Engineer: The target is transmembrane and TPR repeat-containing protein 2, from Arthropoda: MHKQPPPLCFHQSLTLPSFSITAYGNLANILSSQGKKEEAEWAYKKALSYRSNMADVHYNLGILFQEQKRYHEALQEYKLAIQFRPRMASE

The starting nanobody, numbered sequentially along its chain, is: QVQLQESGGGLVQAGGSLRLSCTYSGQTSSVYIMGWFRQAPGKERETVATIITDGSSTQYADAVKGRFTISRDNAKDTVYLEMNSLKPEDTAVYYCASYRVTSRGIVIDNWGQGTQVTVSS

Modelled complex:
């Protein structure tokens, strides 16, 4: 355990930034493209914690799971992506 | 690790402008989120502004909205804080910081050494 100048005596929970819901999804896409899969998963789930019905985010999380061969999890996310797609006049 | 170096601080009269720079080096491909913080004497360090480095999102403390702008130049691995309409209460040591996204959340990864901004009335 350390105290420290210039590190303050505060930790991650005291300085967490608060971004828009869309920004967390974009951050996750960046992290995924860099191969940081666990971090990307966190960011996708953070975005969904603010709005659970974002079809694009569910789809991208499904891709992330599929790339990791987590096929059951990917399927669940793809189902949610389909469920939450905006309604269209045609199919 | 990412090393951070601030520059651009100094003495300026109220109403004036300054542009702070934070150049980062080392593992720069992993720099996704940067922030500016400030600490006045006897006060706690506070967030001033944050940016996702792809330009998709910025956040500002209420006290600086409309006066300060955070930006990044990806070609130079530099984040800026453009400070306009400066007030004496903006006097502080300004620090840049890099964040790291973990599987459990966002944490501050490293801090710069700080640059003094003094706004005289």
């Amino acid at each position: 355990m350390h105290k420290q100048p210039p590190p303050l005596c505060f930790h991650q929970s005291l300085t967490l930034p608060s971004f828009s819901i869309t920004a967390y999804g974009n951050l996750a896409n960046i992290l995924s493209s860099q191969g940081k899969k666990e971090e990307a998963e966190w960011a996708y789930k953070k975005a969904l914690s603010y709005r659970s019905n974002m079809a694009d985010v569910h789809y991208n999380l499904g891709i992330l799971f599929q790339e990791q061969k987590r096929y059951h999890e990917a399927l669940q996310e793809y189902k949610l992506a389909i469920q939450f797609r905006p309604r269209m006049a045609s199919e | 690790q990412v090393q951070l170096q601030e520059s651009g601080g100094g003495l300026v009269q109220a109403g004036g402008s300054l542009r702070l720079s934070c150049t980062y080096s080392g593992q720069t491909s992993s720099v996704y989120i940067m922030g500016w913080f400030r600490q006045a004497p006897g006060k706690e360090r506070e967030t001033v502004a944050t940016i996702i480095t792809d330009g998709s999102s910025t956040q500002y403390a209420d006290a600086v909205k409309g006066r300060f702008t955070i930006s990044r130049d990806n070609a130079k691995d530099t984040v800026y804080l453009e400070m306009n309409s400066l007030k004496p209460e903006d006097t502080a040591v300004y620090y840049c910081a890099s964040y790291r996204v973990t599987s459990r959340g966002i944490v501050i990864d490293n801090w710069g050494q700080g640059t003094q901004v003094t706004v005289s009335s």

Analyst: Every structure and outcome here is a computed view of the interface, not a laboratory measurement.

Engineer: The first candidate is I33L/T50I/V101K. Binder I33 rests on target F19, T50 on target P17 and F19, and V101 on target L27, L31, E39 and W42. Might it be expected to bind more poorly?

Analyst: Yes, poorer binding is expected, and no reliable pose emerges. Lysine may be unwelcome in that mostly nonpolar patch despite the nearby glutamate, but the swaps can't be judged separately.

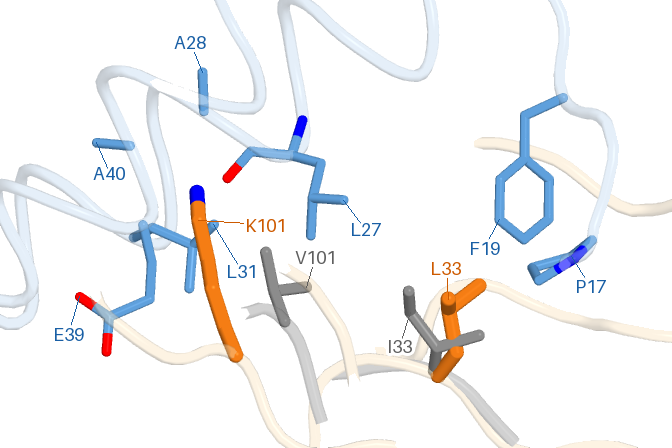
V101K and I33L are laid onto the parent's pose near target F19, L27, L31 and E39, with old side chains gray, new ones orange and target residues blue. Throughout, dashed lines are the polar contacts of just the one model drawn; only those that persist from model to model count as bonds in the text.

Engineer: Binder Y32 lies against target L27, I30, L31, Q34 and K36, and I52 against target F19 and A23. Does Y32D/I52P compromise binding relative to the parent?

Analyst: Yes, it compromises predicted binding, leaving the nanobody's placement uncertain. Aspartate would bring charge to nonpolar neighbors, and proline could distort the CDR2 backbone.

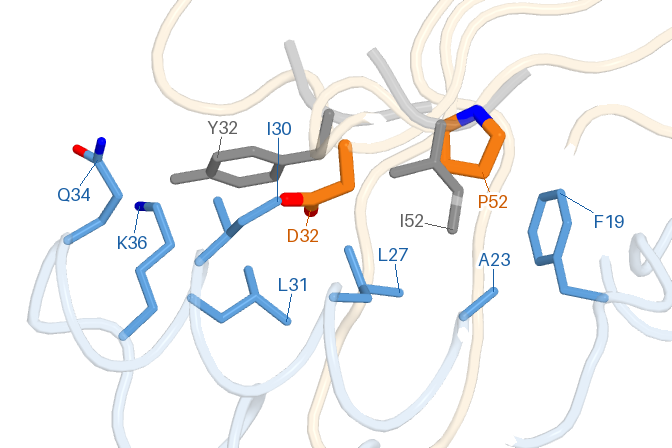
Y32D and I52P are overlaid on the parent's pose beside target F19, A23, I30 and Q34.

Engineer: Y32N/S57V replaces the same tyrosine, along with a CDR2 serine touching target F19. Does it tighten or loosen the modelled complex?

Analyst: It tightens the modelled complex and becomes the parent. The pose shifts: binder N32 hydrogen-bonds to target Q34, V57 meets target A23, and T50 leaves target P17. An amide suits glutamine and valine suits alanine's methyl group, so either swap could be helping.

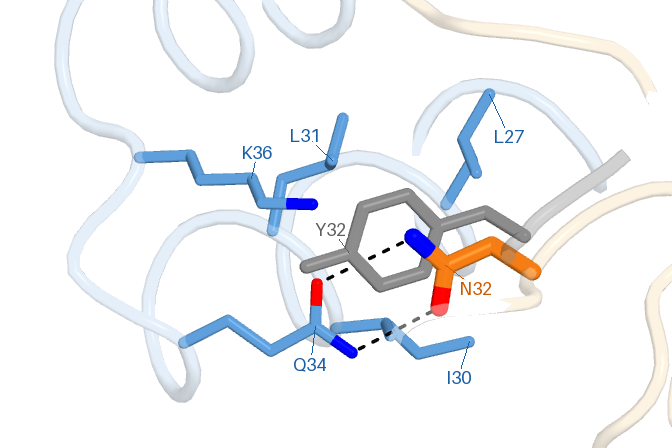
Y32N is shown with target L27, I30, L31, Q34 and K36.

Engineer: In CDR3, Y99 sits against target P17. Would Y99L be expected to bind more poorly?

Analyst: No, it is predicted to bind better, and it is carried forward. Leucine itself only grazes target F19, but the nanobody repositions. Binder T47 gains target P17, I108 gains target L16, and S56 hydrogen-bonds to target N26. Binder N32 loses its hydrogen bond, while V101 leaves target E39 and I106 leaves target P17. The smaller side chain probably lets other residues settle more favorably.

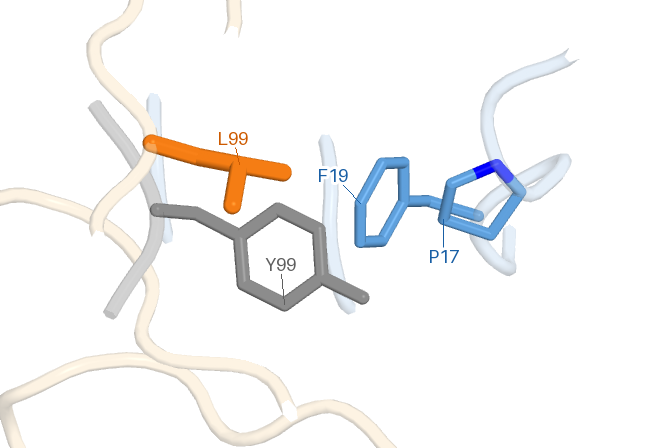
Y99L appears beside target P17 and F19.

Engineer: Binder I52 now contacts target A23 and L27, V101 contacts target L27, L31 and W42, and S103 contacts target E38. Does I52V/V101Y/S103L compromise binding?

Analyst: Yes, severely in the prediction, with no dependable pose. Tyrosine may be too large for valine's niche, and leucine is an unlikely partner for glutamate, though neither is tested alone.

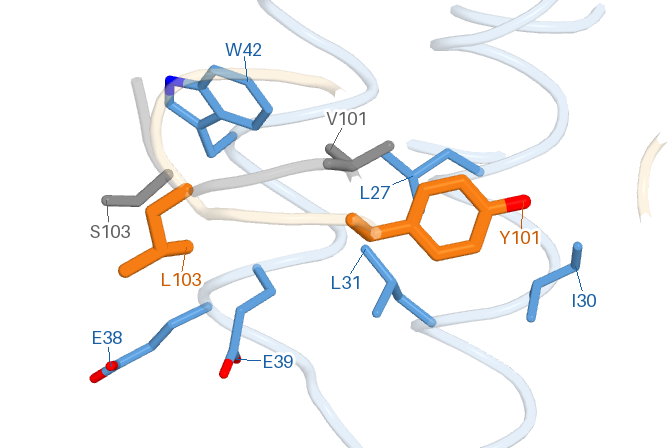
V101Y and S103L are shown near target L27, L31, E38 and W42.

Engineer: Binder N32 only skims the helix around target Q34, while V57 touches target T22 and A23, beside I52's site. Does N32Y/I52L/V57I tighten or loosen the complex?

Analyst: It loosens the modelled complex greatly. Binder Y32 covers target I30, L31 and Q34, and L52 keeps isoleucine's partners, but I57 hardly reaches target S20. The pose shifts, breaking hydrogen bonds from binder S56 to target N26 and from binder Q59 to the target S18 backbone. Those losses may outweigh the tyrosine's packing.

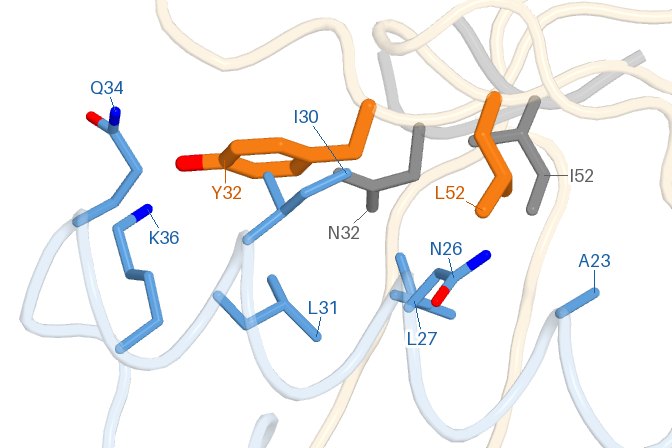
N32Y and I52L are drawn with target A23, L27, I30, L31 and Q34.

Engineer: Take I52L alone, where isoleucine meets target A23 and L27. Should we expect poorer binding?

Analyst: Yes, poorer binding is expected. Leucine reaches target N26, L27 and I30, but binder S56 loses its bond to target N26, V57 leaves target A23, and Q59 leaves target F19. Although contacts form elsewhere, moving the side chain's branch point seems to unsettle its CDR2 neighbors in this parent.

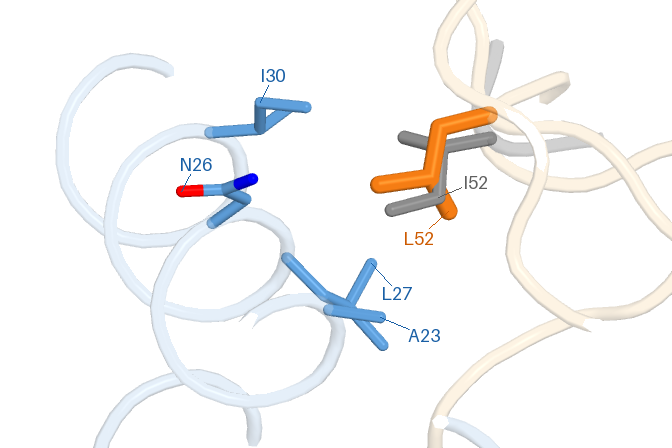
I52L is shown against target A23, N26, L27 and I30.

Engineer: I52L/V57S/V107L changes both CDR2 residues over target A23, plus a CDR3 valine that brushes target L16. Does it compromise binding?

Analyst: Yes, predicted binding falls sharply. Binder L52 spreads over target F19, N26, L27 and I30, S57 hydrogen-bonds to target N26, and L107 finds no lasting partner. Binder T50 leaves target F19, and Q59 loses its bond to the target S18 backbone, so a poorer hold on that loop may be responsible.

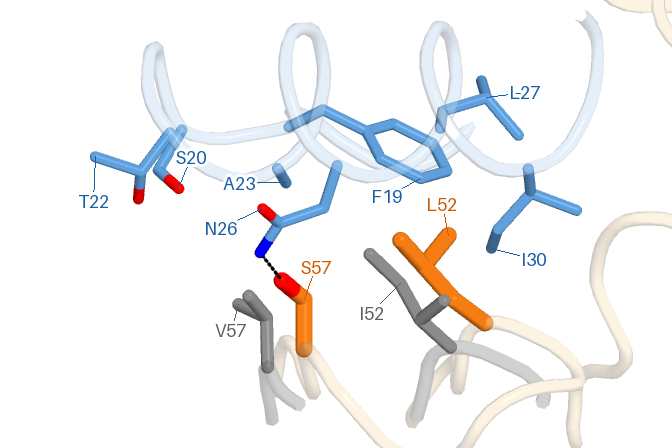
I52L and V57S appear with target F19, A23, N26, L27 and I30.

Engineer: Binder I108 touches target L16, S103 touches target E38, and I52 still meets target A23 and L27. Does I52L/S103D/I108Y tighten or loosen the complex?

Analyst: It tightens the computed complex, making this the parent. Binder Y108 lies on target L14 and L16 and hydrogen-bonds to the target T15 backbone. Binder L52 spans target A23, N26, L27 and I30, while binder F37 and T50 gain target P17. Tyrosine's ring and hydroxyl plausibly suit that loop, but its effect isn't isolated. Binder D103 stays against target E38, a pairing of like charges that doesn't explain the gain.

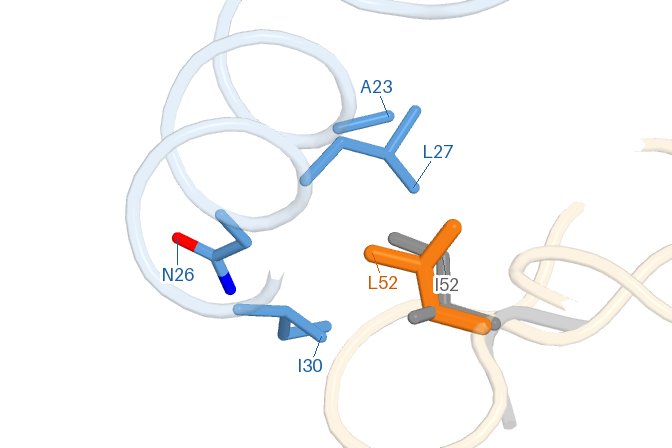
I52L is drawn beside target A23, N26, L27 and I30.

Engineer: Binder S56 hydrogen-bonds to target N26, while R104 and G105 lightly touch target W42. Might S56N/R104L/G105S bind more poorly?

Analyst: Yes, far poorer binding is expected, and the pose is unresolved. Asparagine may not reproduce serine's bonding geometry, and replacing glycine could strain the CDR3 turn.

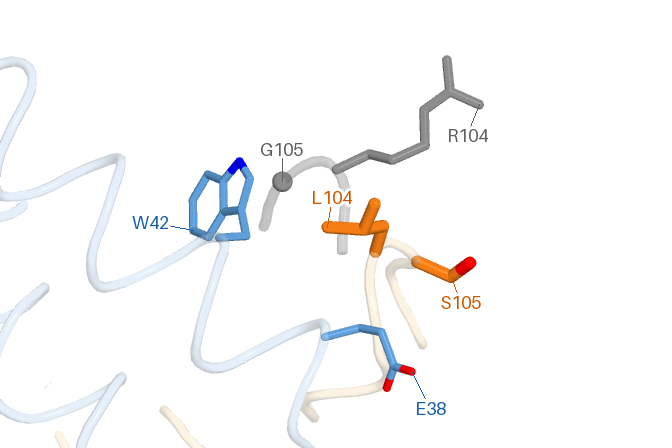
R104L and G105S are laid onto the parent's pose near target E38 and W42.

Engineer: L52P/Y108D replaces the leucine on the target's A23 to I30 helical stretch and the tyrosine on its L14 to L16 loop. Does that compromise binding?

Analyst: Yes, heavily, according to the prediction, which offers no trustworthy placement. Proline restricts the backbone and aspartate lacks the ring's nonpolar surface, so both patches probably suffer.

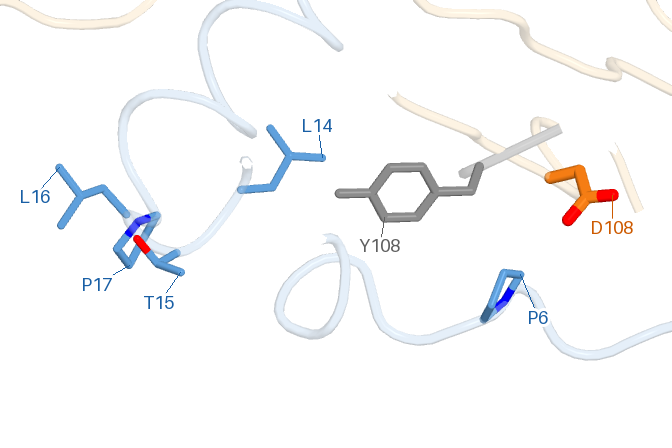
Y108D is shown with target L14, T15, L16 and P17.

Engineer: Binder V57 contacts target T22, A23 and N26, D103 contacts target E38, and Y108 holds that same loop. Does V57S/D103S/Y108L tighten or loosen the complex?

Analyst: The modelled complex becomes much looser, and its pose shifts. Binder S57 hydrogen-bonds to target N26 and S103 stays on target E38, but L108 merely grazes target L14 and cannot make tyrosine's side-chain hydrogen bond. Binder Q59 also loses the target S18 backbone. Reduced anchoring on the loop is a likely contributor.

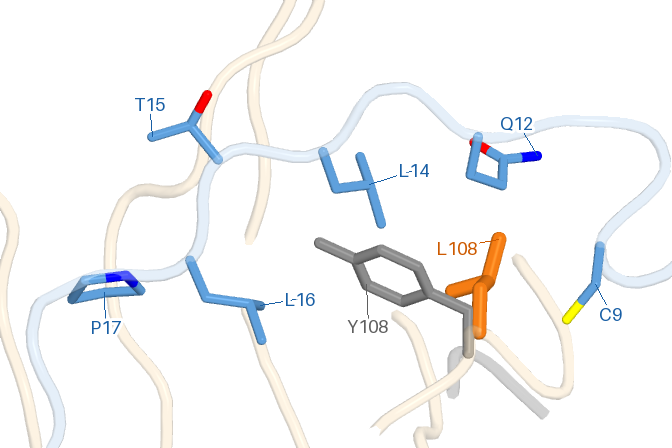
Y108L appears near target Q12, L14, T15 and L16.

Engineer: The backbone of binder S29 hydrogen-bonds to target K36. Binder Q59 bonds to target S18 and S20 and rests on target F19, and D103 adjoins target E38. Would S29A/Q59R/D103G be expected to bind more poorly?

Analyst: Yes, much weaker binding is predicted, without a settled pose. Arginine is longer than glutamine and its side chain only donates hydrogen bonds, so it may break that network. The other swaps could contribute too.

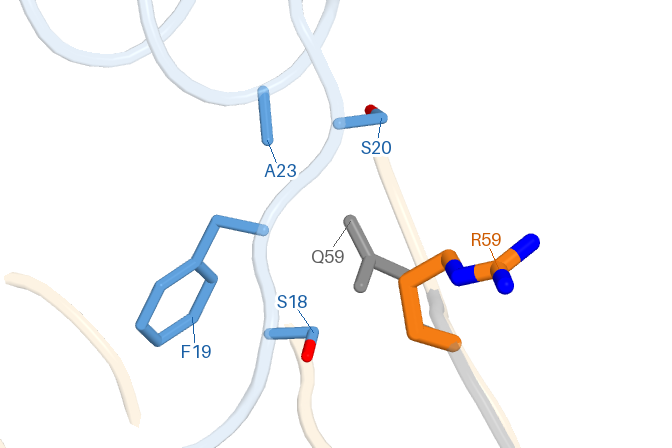
Q59R is overlaid on the parent's pose beside target S18, F19 and S20.

Engineer: N32Y/L52I/Y108I restores starting residues where the parent skims target Q34, covers target A23 to I30, and holds target L14 to L16. Does it compromise binding?

Analyst: Yes, predicted binding weakens. Binder Y32 packs along the helix and hydrogen-bonds to target Q34, but I52 reaches only target A23 and L27. Binder I108 keeps target L14 and L16 without the bond to target T15, and binder F37 and T50 leave target P17. The gains at position 32 apparently don't compensate.

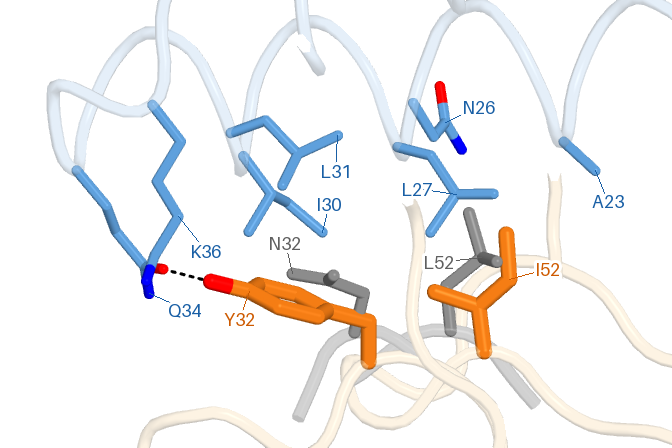
N32Y and L52I are shown with target A23, L27, I30 and Q34.

Engineer: Binder S29 bonds to target K36, which binder S30 just brushes, and Y108 lies along target L14 to L16. Does S29A/S30L/Y108K tighten or loosen the complex?

Analyst: It loosens the modelled complex considerably, and no clear arrangement remains. A flexible, charged lysine is probably a poor substitute for a ring against leucines, although the CDR1 swaps may share the blame.

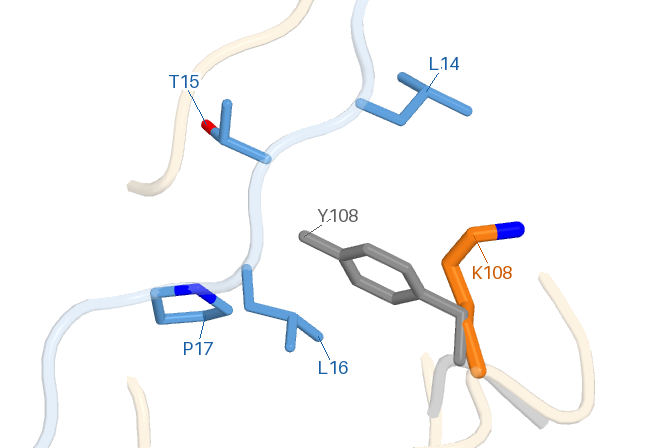
Y108K is laid onto the parent's pose by target L14, T15, L16 and P17.

Engineer: S56G changes only the serine that hydrogen-bonds to target N26. Might this candidate bind more poorly?

Analyst: Yes, far poorer binding is expected, with no reliable pose. Here the effect belongs to a single position. Glycine removes the hydroxyl and frees the backbone, so the cause could be the lost bond, a floppier CDR2, or both.

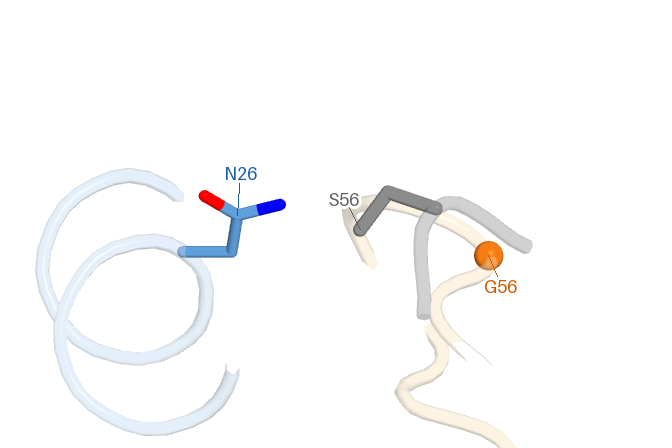
S56G is placed on the parent's pose next to target N26.

Engineer: S56L/I106Q changes that serine along with the CDR3 isoleucine nestled among target L16, F19 and W42. Does it compromise binding?

Analyst: Yes, the predicted loss is large, and the nanobody can't be placed with confidence. Leucine's side chain cannot hydrogen-bond, and glutamine would put a polar amide into a hydrophobic cluster. Each site likely receives chemistry better suited to the other.

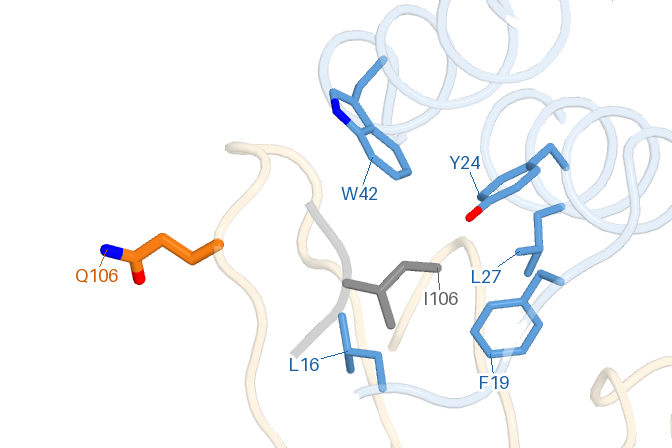
I106Q is overlaid on the parent's pose among target L16, F19 and W42.

Engineer: Binder I33 contacts target F19 and L27, D103 meets target E38, and V107 grazes target L16. Does I33A/D103S/V107L tighten or loosen the complex?

Analyst: The computed complex is much looser. In a shifted pose, binder A33 scarcely reaches target F19, S103 stays on target E38, and L107 finds target L8. Binder L52 leaves target I30, and L99 leaves target P17. Alanine may leave a hydrophobic gap, though the other swaps could also matter.

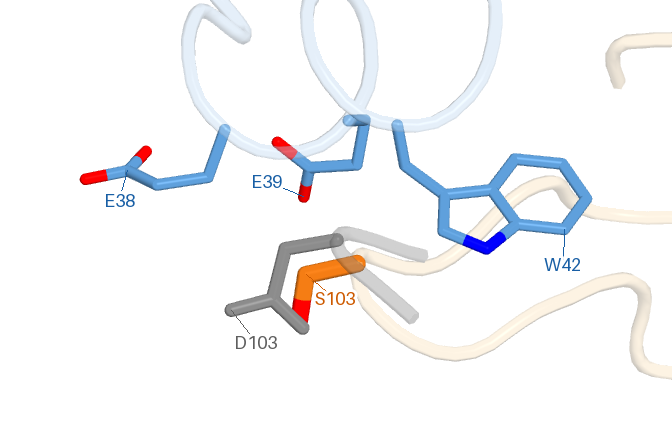
D103S is shown beside target E38, E39 and W42.

Engineer: Binder S30 and R104 make only glancing contact with target K36 and W42 respectively, while I106 sits among target L16, F19 and W42. Should S30W/R104N/I106F bind more poorly?

Analyst: Yes, it is predicted to bind far more poorly, with no convincing pose. Phenylalanine is hydrophobic but may be too bulky for isoleucine's space, and tryptophan could crowd CDR1.

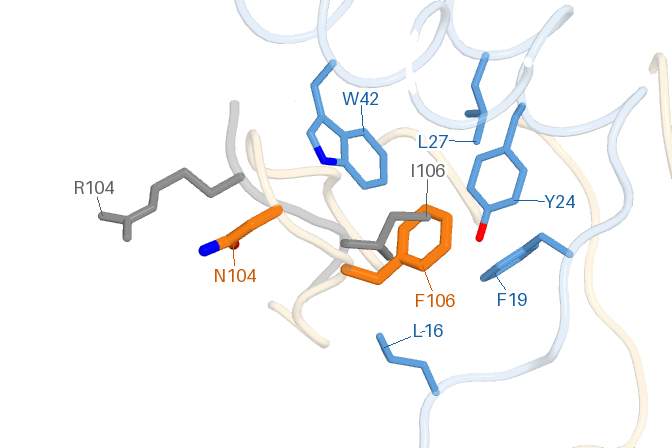
I106F and R104N are laid onto the parent's pose near target L16, F19 and W42.

Engineer: Which design comes out best overall?

Analyst: The one carrying Y32N/I52L/S57V/Y99L/S103D/I108Y. It is predicted to bind far better than the start, with moderate confidence in its interface. Its sequence is: QVQLQESGGGLVQAGGSLRLSCTYSGQTSSVNIMGWFRQAPGKERETVATILTDGSVTQYADAVKGRFTISRDNAKDTVYLEMNSLKPEDTAVYYCASLRVTDRGIVYDNWGQGTQVTVSS

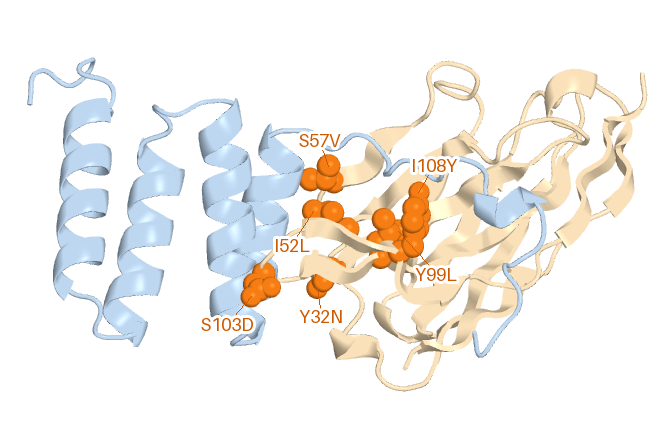
The whole final complex shows the target in pale blue and the binder in pale orange, with side chains that differ from the start as orange spheres.

Engineer: What does this target want from a binder?

Analyst: The predictions favor medium-sized aliphatic side chains at the center: binder I33, V101 and I106 over the surface formed by target L16, F19, L27, L31 and W42. Binder L52 and V57 cover the helix around target A23, although leucine at 52 is unfavorable as a lone swap and succeeds only alongside S103D/I108Y. Leucine is preferred to tyrosine at 99, where it joins binder F37, T47 and T50 around target P17.

Around that center they favor well-placed hydrogen bonds: binder S56 to target N26, Q59 to target S18 and S20, and Y108 to the target T15 backbone, with its ring against the flanking leucines. The evidence for serine at 56 is the most direct. Binder N32 and D103 belong to the best design, but their contacts don't show why they would help.

The predictions discourage charged, polar or bulky aromatic replacements at 101 and 106, proline at 52, alanine at 33, and giving up S56, Q59 or Y108. Most of those warnings come from combined swaps, so they apply more firmly to the combinations than to any single residue.